# Nanobody design against a Bacteroidales ParB-related ThiF-related cassette protein E

A glutamate on a helix stands out at this site as the target's half of the only salt bridge in the starting complex. Beside it lie a strand and a patch of mostly nonpolar side chains. The target is a ParB-related ThiF-related cassette protein E domain-containing protein from Bacteroidales, possibly a single domain of it, and the binder is a 113-residue nanobody. All structures and binding outcomes here come from computation, not measurement.

Target sequence: MNLFTTLSDVLGNGCTATITIAQKDGIMTVGVLPGNDLVKDAAKNSIVPLNISGTPEELDEGFVAAIAEPIKKTTGLLVDMAAYERAAEEAKAKSKMEEERKAAEKTRKEQYNGYVALAEANLKEQKYRDALKCVESARKVATDAEWPVLDTLERKINETSGSGALFGPADDKSDGKNVTLTQAKGKKKAAPVNEDAEDNEDNDGEE

Starting nanobody: QVQLVESGGGLVQPGRSLRLSCAASGYTIKYLESAWYRQAPGKQRELVASIYFLGRAEYADSVKGRFTISRDNGKNTVYLQMNSLKPEDTAVYYCNVNNGAYWGQGTQVTVSS

Folding the sequences together gives this model.
């Protein structure tokens, strides 16, 4: 009669066993309800207690043998449920991290493209110092691969202004007003963002 | 999912015999208390016979000596052998396992001339 040794053998990680004992007219009814505190799914609440009835002598003779297999089966299922829930939670957390990484890259790329567009617009309007400020802003969010593009744009601005080394020729129309991403800021309330509306569905905007 | 399927009911003449079967699936009935109940029209359901986890049987007074409950653990099935049937045995008979936790759908027994 090794009740506790049997229970130890059949109870897995995080499992419990609740035992209730009632007696009426010389018949004892013993309920055994396995549980597992690591299982969060409400389906665990559908587990029906194993109910064994008999005289005290019958229970002394056969109770331990009667509970071993049914309880081991149920606790094994509970351990499997807990492991499945943990794996699903870990997979969800990894997916959320990847989603956040993609959103941050999309925001960075929108800011980069926005400043490049502002630099080009200012250049077209002969606002050379404003255009160079926009290139500098683009550099703050640019990747290593994007720097050569900015170098080319900066060179073009300097050549169009009539000097490679001079700052602001006399014809510079810069007024300092078009050097921030005001339009994108109004749409998103967060940091200004460039639009990156690729229709590749994954939005893998990695360069 | 646990299922209990009763069979063996029917229409018989007084004095004859029937054997009811309750086959369990999705749950092992070895070491479980099993019982047969019956309900006649307009009456409350009543316990007919029980078999305890080590095989001891108990019977309602109205059926003692005529009915026998048994269990075949290899077939996962509980039986009720009903001999010397009387018109007052007419009822729907229900199988019950695990002290009320699982019930069958019932099988009709009609004892009539």
């Amino acid at each position: 009669m090794n009740l506790f040794t049997t229970l130890s053998d059949v109870l897995g990680n995080g499992c419990t066993a609740t035992i209730t004992i009632a007696q009426k007219d010389g018949i004892m009814t013993v309920g055994v309800l396995p549980g597992n505190d690591l299982v969060k799914d409400a389906a665990k609440n559908s587990i029906v207690p194993l109910n064994i009835s008999g005289t005290p002598e019958e229970l002394d003779e056969g109770f331990v043998a009667a509970i071993a297999e049914p309880i081991k089966k149920t606790t094994g299922l509970l351990v499997d449920m807990a492991a499945y829930e943990r794996a699903a939670e870990e997979a969800k957390a990894k997916s959320k991290m990847e989603e956040e990484r993609k959103a941050a890259e999309k925001t960075r790329k929108e800011q980069y493209n926005g400043y490049v567009a502002l630099a080009e617009a200012n250049l077209k309007e002969q606002k050379y110092r404003d255009a160079l400020k926009c290139v500098e802003s683009a550099r703050k969010v640019a990747t290593d691969a994007e720097w050569p593009v900015l170098d080319t744009l900066e060179r073009k601005i300097n050549e169009t202004s009539g000097s490679g080394a001079l700052f602001g020729p006399a014809d510079d129309k810069s007024d300092g007003k078009n050097v921030t991403l005001t339009q994108a800021k109004g749409k998103k309330k967060a940091a200004p963002v460039n639009e990156d509306a690729e229709d590749n569905e994954d939005n893998d905007g990695e360069e | 999912q646990v299922q209990l399927v009763e069979s063996g009911g029917g229409l018989v003449q007084p004095g004859r015999s029937l054997r009811l079967s309750c086959a369990a699936s999705g749950y092992t009935i070895k070491y479980l208390e099993s019982a047969w109940y019956r309900q006649a029209p307009g009456k409350q359901r009543e316990l007919v016979a029980s078999i305890y986890f080590l095989g001891r049987a108990e019977y309602a007074d109205s059926v003692k000596g005529r009915f026998t409950i048994s269990r075949d653990n290899g077939k996962n099935t509980v039986y009720l052998q009903m001999n010397s049937l009387k018109p007052e045995d007419t009822a729907v008979y229900y199988c019950n396992v695990n002290n009320g936790a699982y019930w069958g759908q019932g099988t009709q027994v009609t004892v009539s001339s």

Numbering runs sequentially along each chain and follows no antibody scheme. The target's site includes a strand from L50 to G54, the loop residues V48 and P49 before it, neighbouring strand residues I27 and T29, and helical positions from E58 to P70. Every replacement is in the nanobody. Each round is built on and compared with the reference, meaning the best design so far.

## Y52->Q + F53->Y + R56->K + Y102->K

In CDR2, Y52 rests on target S53, F53 lies between the target's strand and helix against I52, S53, E58, L59, G62, F63 and A66, and R56 forms the salt bridge with target E58. Y102 in CDR3 touches target V48.

The variant ranks worse than the starting design. It has no reliable predicted placement, so its contacts cannot be read and no single replacement can be blamed.

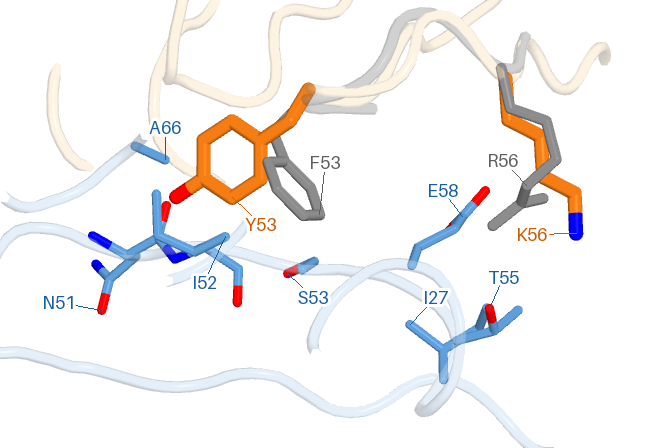
F53->Y and R56->K, with the variant laid onto the earlier pose, near target I52, S53 and E58; old side chains are gray, new ones orange and target residues blue. Dashes in these pictures mark polar contacts in a single prediction; the discussion ignores those that don't recur across predictions.

## Y31->I + Y52->M + F53->I + R56->K

Y31 in CDR1 leans on target A66. Y52 and F53 cover the target's strand and the patch beside it, while R56 pairs with target E58.

This combination also ranks worse, again without a trustworthy pose. It shares R56->K with the previous round, but the loss of three aromatic rings could matter as well.

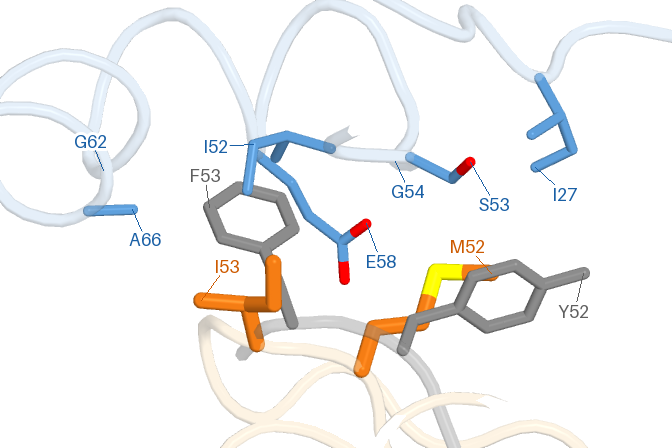
F53->I and Y52->M near target I27, I52, S53 and A66.

## A101->Y

A101 in CDR3 only grazes target V48.

With tyrosine the design ranks better and becomes the reference. Y101 lies against target V48, P49 and N51, so the larger side chain probably covers surface that a methyl group cannot reach.

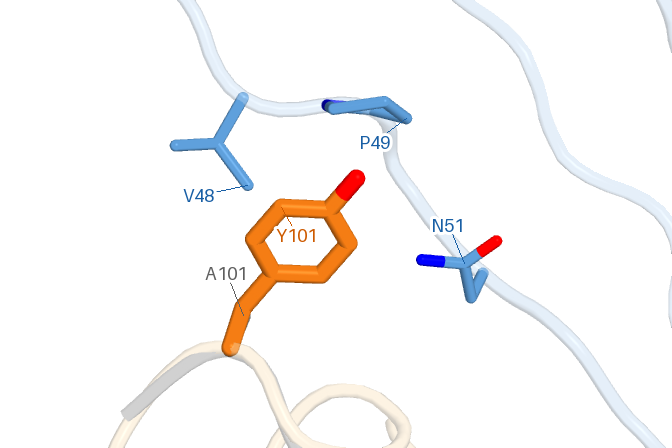
A101->Y beside target V48, P49 and N51.

## Y31->E

The ring of Y31 sits against A66 on the target's helix.

The ranking is about level, and the reference stays. E31 only brushes target N51, I52, A66 and P70. Binder N98 gains a backbone hydrogen bond to target N51, while binder L54 loses contact with target G62. These changes may offset each other, or the ring may contribute little.

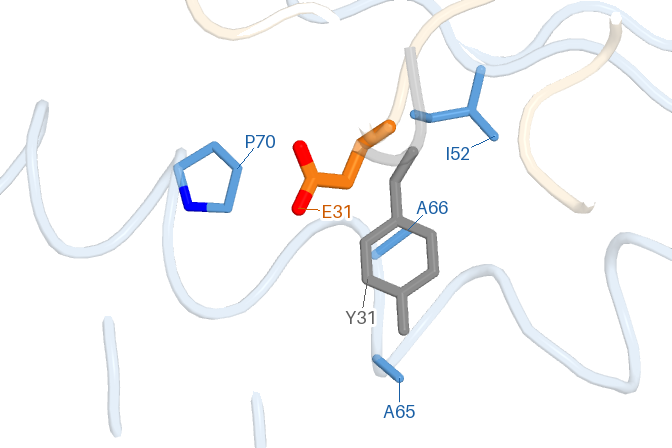
Y31->E near target I52, A65, A66 and P70.

## E33->D

E33 in CDR1 makes a hydrogen bond to target S53.

The shorter acid ranks better and is carried forward with Y101. D33 hydrogen bonds to both the side chain and the backbone of target S53, and fits against target I52 and S53. Aspartate has one methylene fewer, which likely holds the same charge at a better distance from the strand.

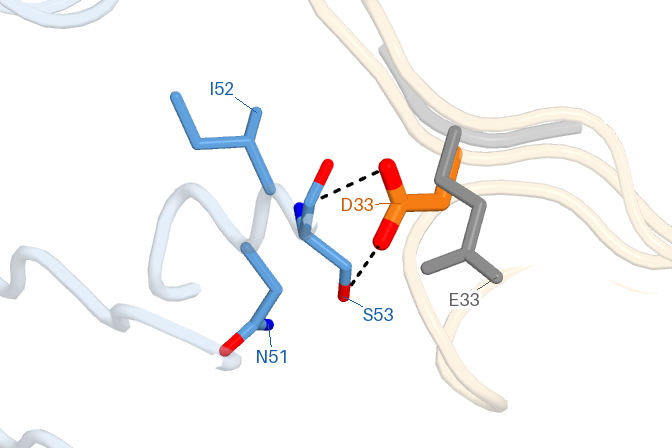
E33->D beside target N51, I52 and S53.

## Y31->F

Y31, still in contact with target A66, loses only its hydroxyl in this round.

The ranking is essentially unchanged, and tyrosine stays. F31 keeps the contact with target A66, suggesting that the hydroxyl adds little.

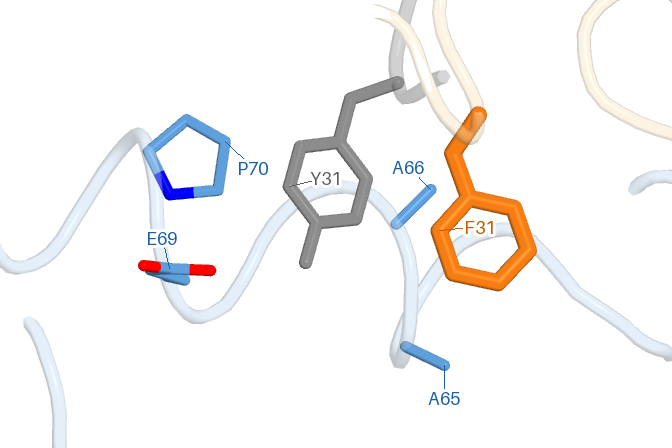
Y31->F near target A65, A66, E69 and P70.

## L54->G

L54 in CDR2 lies against target E58.

Glycine ranks worse than the reference. It makes no lasting contact with the target, and a new contact between binder Y27 and target L50 does not compensate. Leucine probably supplies useful nonpolar cover at the helix, and glycine may also loosen the loop.

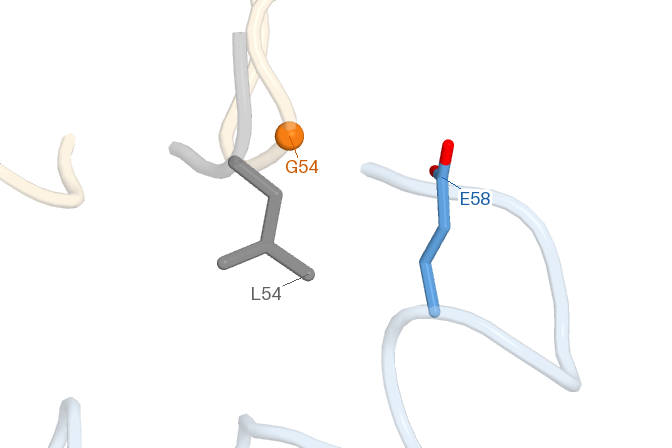
L54->G beside target E58.

## R56->G

R56 reaches from CDR2 to form the salt bridge with target E58.

This single replacement ranks far worse, and the prediction no longer settles on a dependable pose. Losing the charge pair is the likely cause, although added backbone flexibility could contribute. The result also makes R56->K a plausible suspect in the first two rounds, since lysine keeps the charge but lacks arginine's broad hydrogen-bonding group.

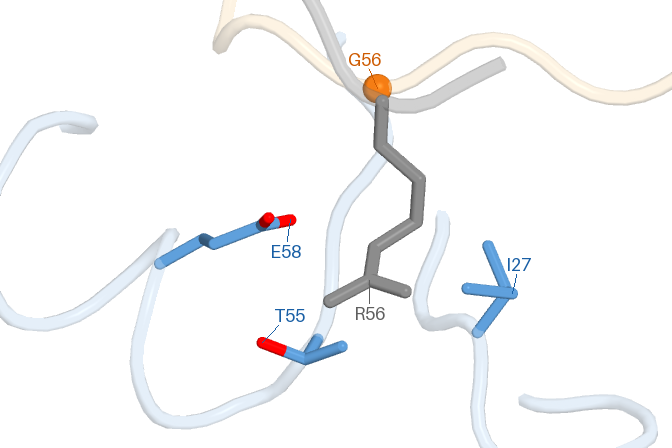
R56->G near target I27, T55 and E58.

## F53->I + N98->S + N99->T + Y101->G

In the reference, F53 contacts target I52, S53, L59, G62 and A66. In CDR3, N98 hydrogen bonds to the backbone of target P49 and N51, N99 touches target N51, and Y101 covers target V48 and P49.

Together the replacements rank far worse, leaving no credible placement. Trimming three CDR3 side chains may weaken the modelled hold on the strand and loop, but that cannot be separated from the change at binder position 53.

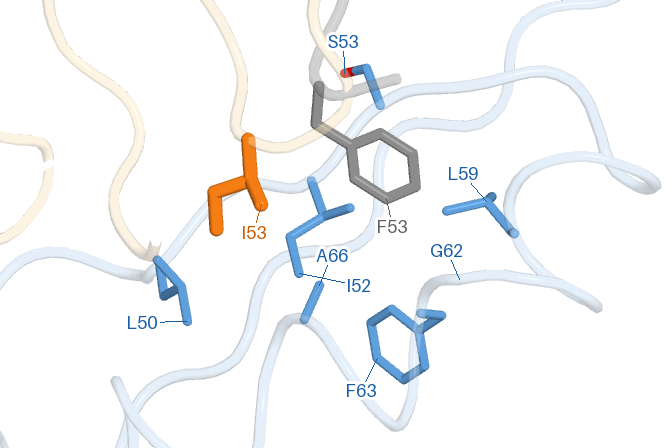
F53->I among target L50, I52, L59, G62, F63 and A66.

## L54->Y

The leucine at binder position 54 rests on target E58.

Tyrosine ranks worse, even though it keeps that contact and adds both packing and a hydrogen bond with target E61. The contacts do not explain the drop. Alongside the glycine result, it suggests a preference for a medium-sized aliphatic side chain.

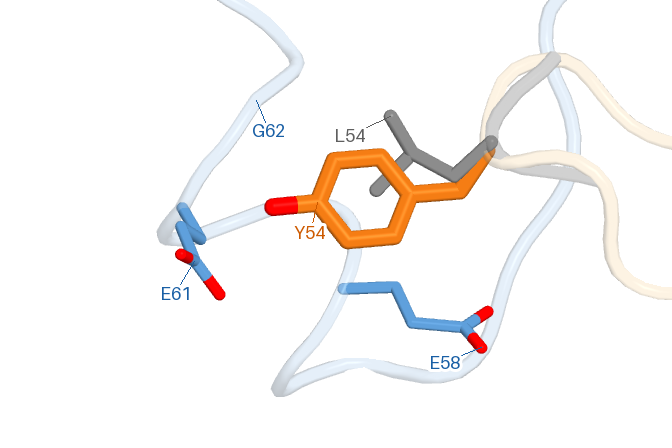
L54->Y beside target E58, E61 and G62.

## E58->R

The binder's own E58, in CDR2, makes only glancing contact with target I27.

Reversing its charge leaves the ranking about the same, so the glutamate stays. R58 skims target I27 just as lightly, and charge appears to matter little at this edge of the interface.

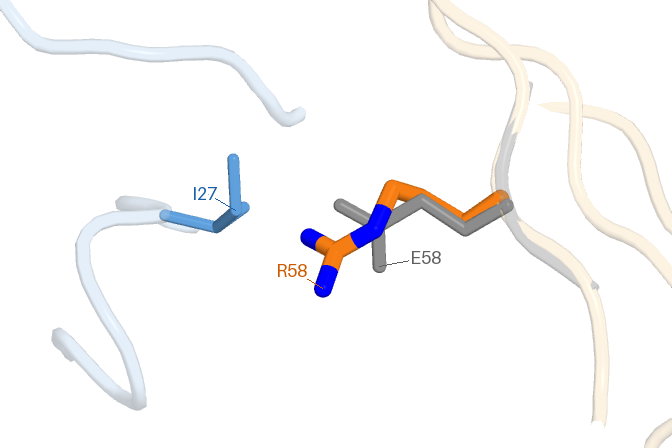
Binder E58->R beside target I27.

## F53->E

F53 occupies the largely nonpolar patch formed by target I52, S53, L59, G62 and A66.

The glutamate variant ranks worse. E53 retains only a faint contact with target A66, probably because a carboxylate is costly to bury there. Its neighbours rearrange: binder L54 picks up target I52 and L59, and binder Y31 moves from target A66 to E69. Binder L32 loses target L50, and binder D33 stops packing against target I52.

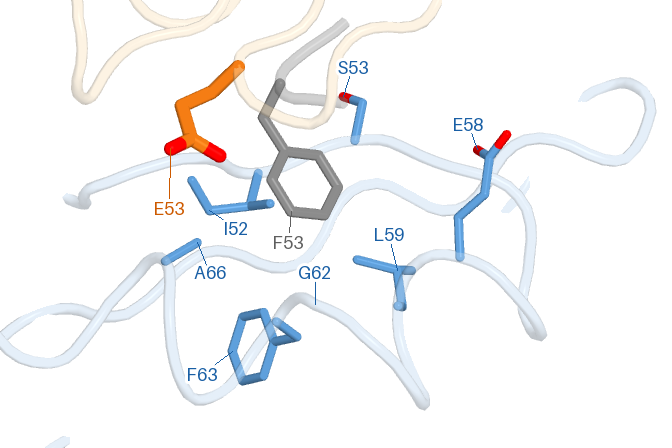
F53->E among target I52, S53, L59, G62, F63 and A66.

## T28->S + F53->V + N99->Q + Y101->I

T28 in CDR1 has no persistent contact with the target. F53 fills the patch between strand and helix, N99 touches target N51, and Y101 lies over target V48 and P49.

The variant ranks far better, and all four replacements enter the reference. S28 remains clear of the target, V53 touches only target I52, and I101 keeps target V48. The longer Q99 spans target T29 and N51 and hydrogen bonds to target S53.

Binder L54 again takes up target I52 and L59, and binder Y31 shifts from target A66 to E69. Binder L32 loses target L50, while binder D33 keeps its hydrogen bonds to target S53 but no longer packs against it. Much of this rearrangement also occurs with F53->E, so it cannot explain the gain alone. Q99's added reach and an uncharged residue at position 53 may both help, but no replacement is isolated.

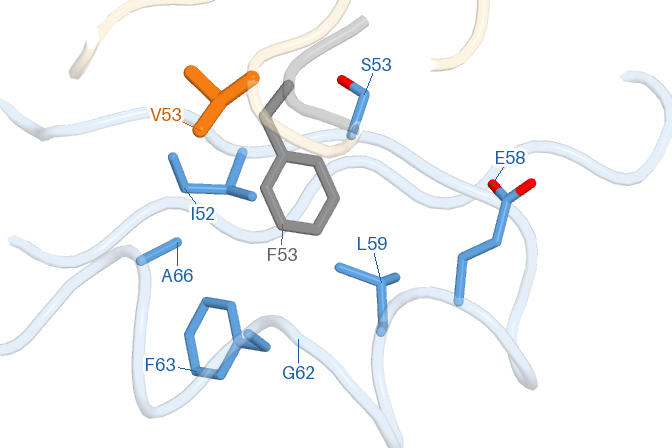
F53->V among target I52, S53, L59, G62, F63 and A66.

## Y27->W + Y31->E + N98->H + I101->F

Binder Y27 grazes target P70, and Y31 now rests on target E69 and P70. N98 hydrogen bonds to the backbone of target P49 and N51, and I101 touches target V48.

Against the new reference, this set ranks far worse. W27 only brushes target P70, K73 and T74, E31 keeps target P70 alone, and F101 stays on target V48. H98 contacts target V48 and P49 and retains the bond to P49, but loses those to N51. That loss may be responsible. So may placing E31 near the like-charged target E69, although it was tolerated in the earlier arrangement.

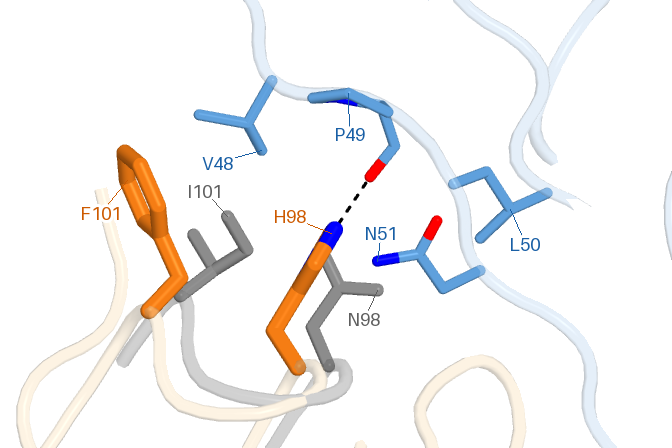
N98->H and I101->F beside target V48, P49, L50 and N51.

## Y27->N + D33->E + Y52->V + R56->M

Binder Y27 lightly meets target P70, D33 hydrogen bonds to target S53, Y52 lies on target I27 and S53, and R56 pairs with target E58.

The result ranks far worse, with no convincing pose. It undoes the favorable aspartate and removes the charge needed for the salt bridge. Both are plausible causes given the earlier single replacements, though the two lost tyrosines may also count.

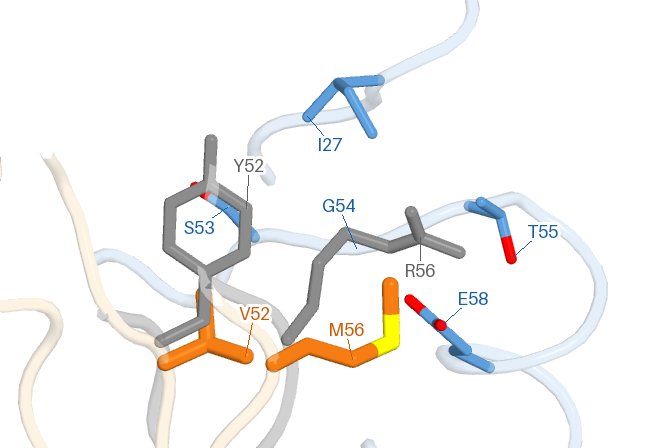
R56->M and Y52->V, with the variant laid onto the earlier pose, near target I27, S53, T55 and E58.

## The resulting design

The best design overall comes from round 13 and carries T28->S + E33->D + F53->V + N99->Q + A101->I relative to the start. It ranks far better than the starting nanobody, and its predicted interface is moderately confident.

Final nanobody: QVQLVESGGGLVQPGRSLRLSCAASGYSIKYLDSAWYRQAPGKQRELVASIYVLGRAEYADSVKGRFTISRDNGKNTVYLQMNSLKPEDTAVYYCNVNQGIYWGQGTQVTVSS

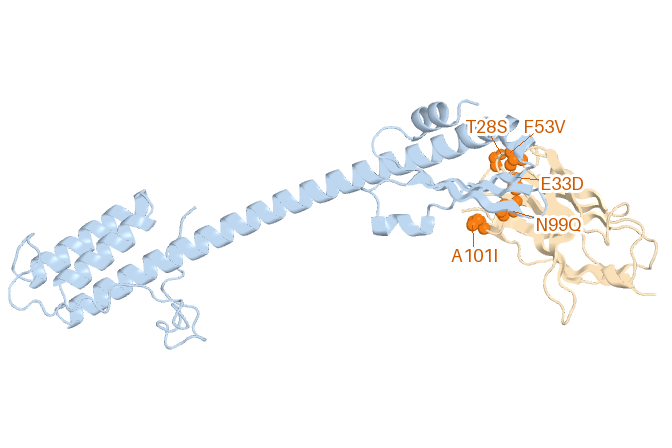
The final complex, with the target pale blue, the binder pale orange and side chains that differ from the start as orange spheres.

## What the target asks of a binder

The predictions favor arginine at binder position 56, paired with target E58. Every variant that replaces it ranks worse, though only glycine is tried alone. Along the target's strand they favor short polar contacts, with D33 bonding to target S53 and N98 to the backbone of target P49 and N51. The best design adds Q99 across target T29, N51 and S53, and keeps Y52 on target I27 and S53.

Between strand and helix, the predictions favor nonpolar side chains, with binder V53 and L54 together covering target I52, L59 and G62. A ring at position 53 is not required. Binder position 101 appears to want a hydrophobic side chain larger than alanine against target V48. Binder positions 31 and 58 tolerate the single replacements tried before round 13.

The changes to avoid are removing R56, lengthening D33 to glutamate, putting an acid at position 53, and exchanging L54 for glycine or tyrosine. Replacing N98 also looks risky, though that evidence comes only from combined replacements.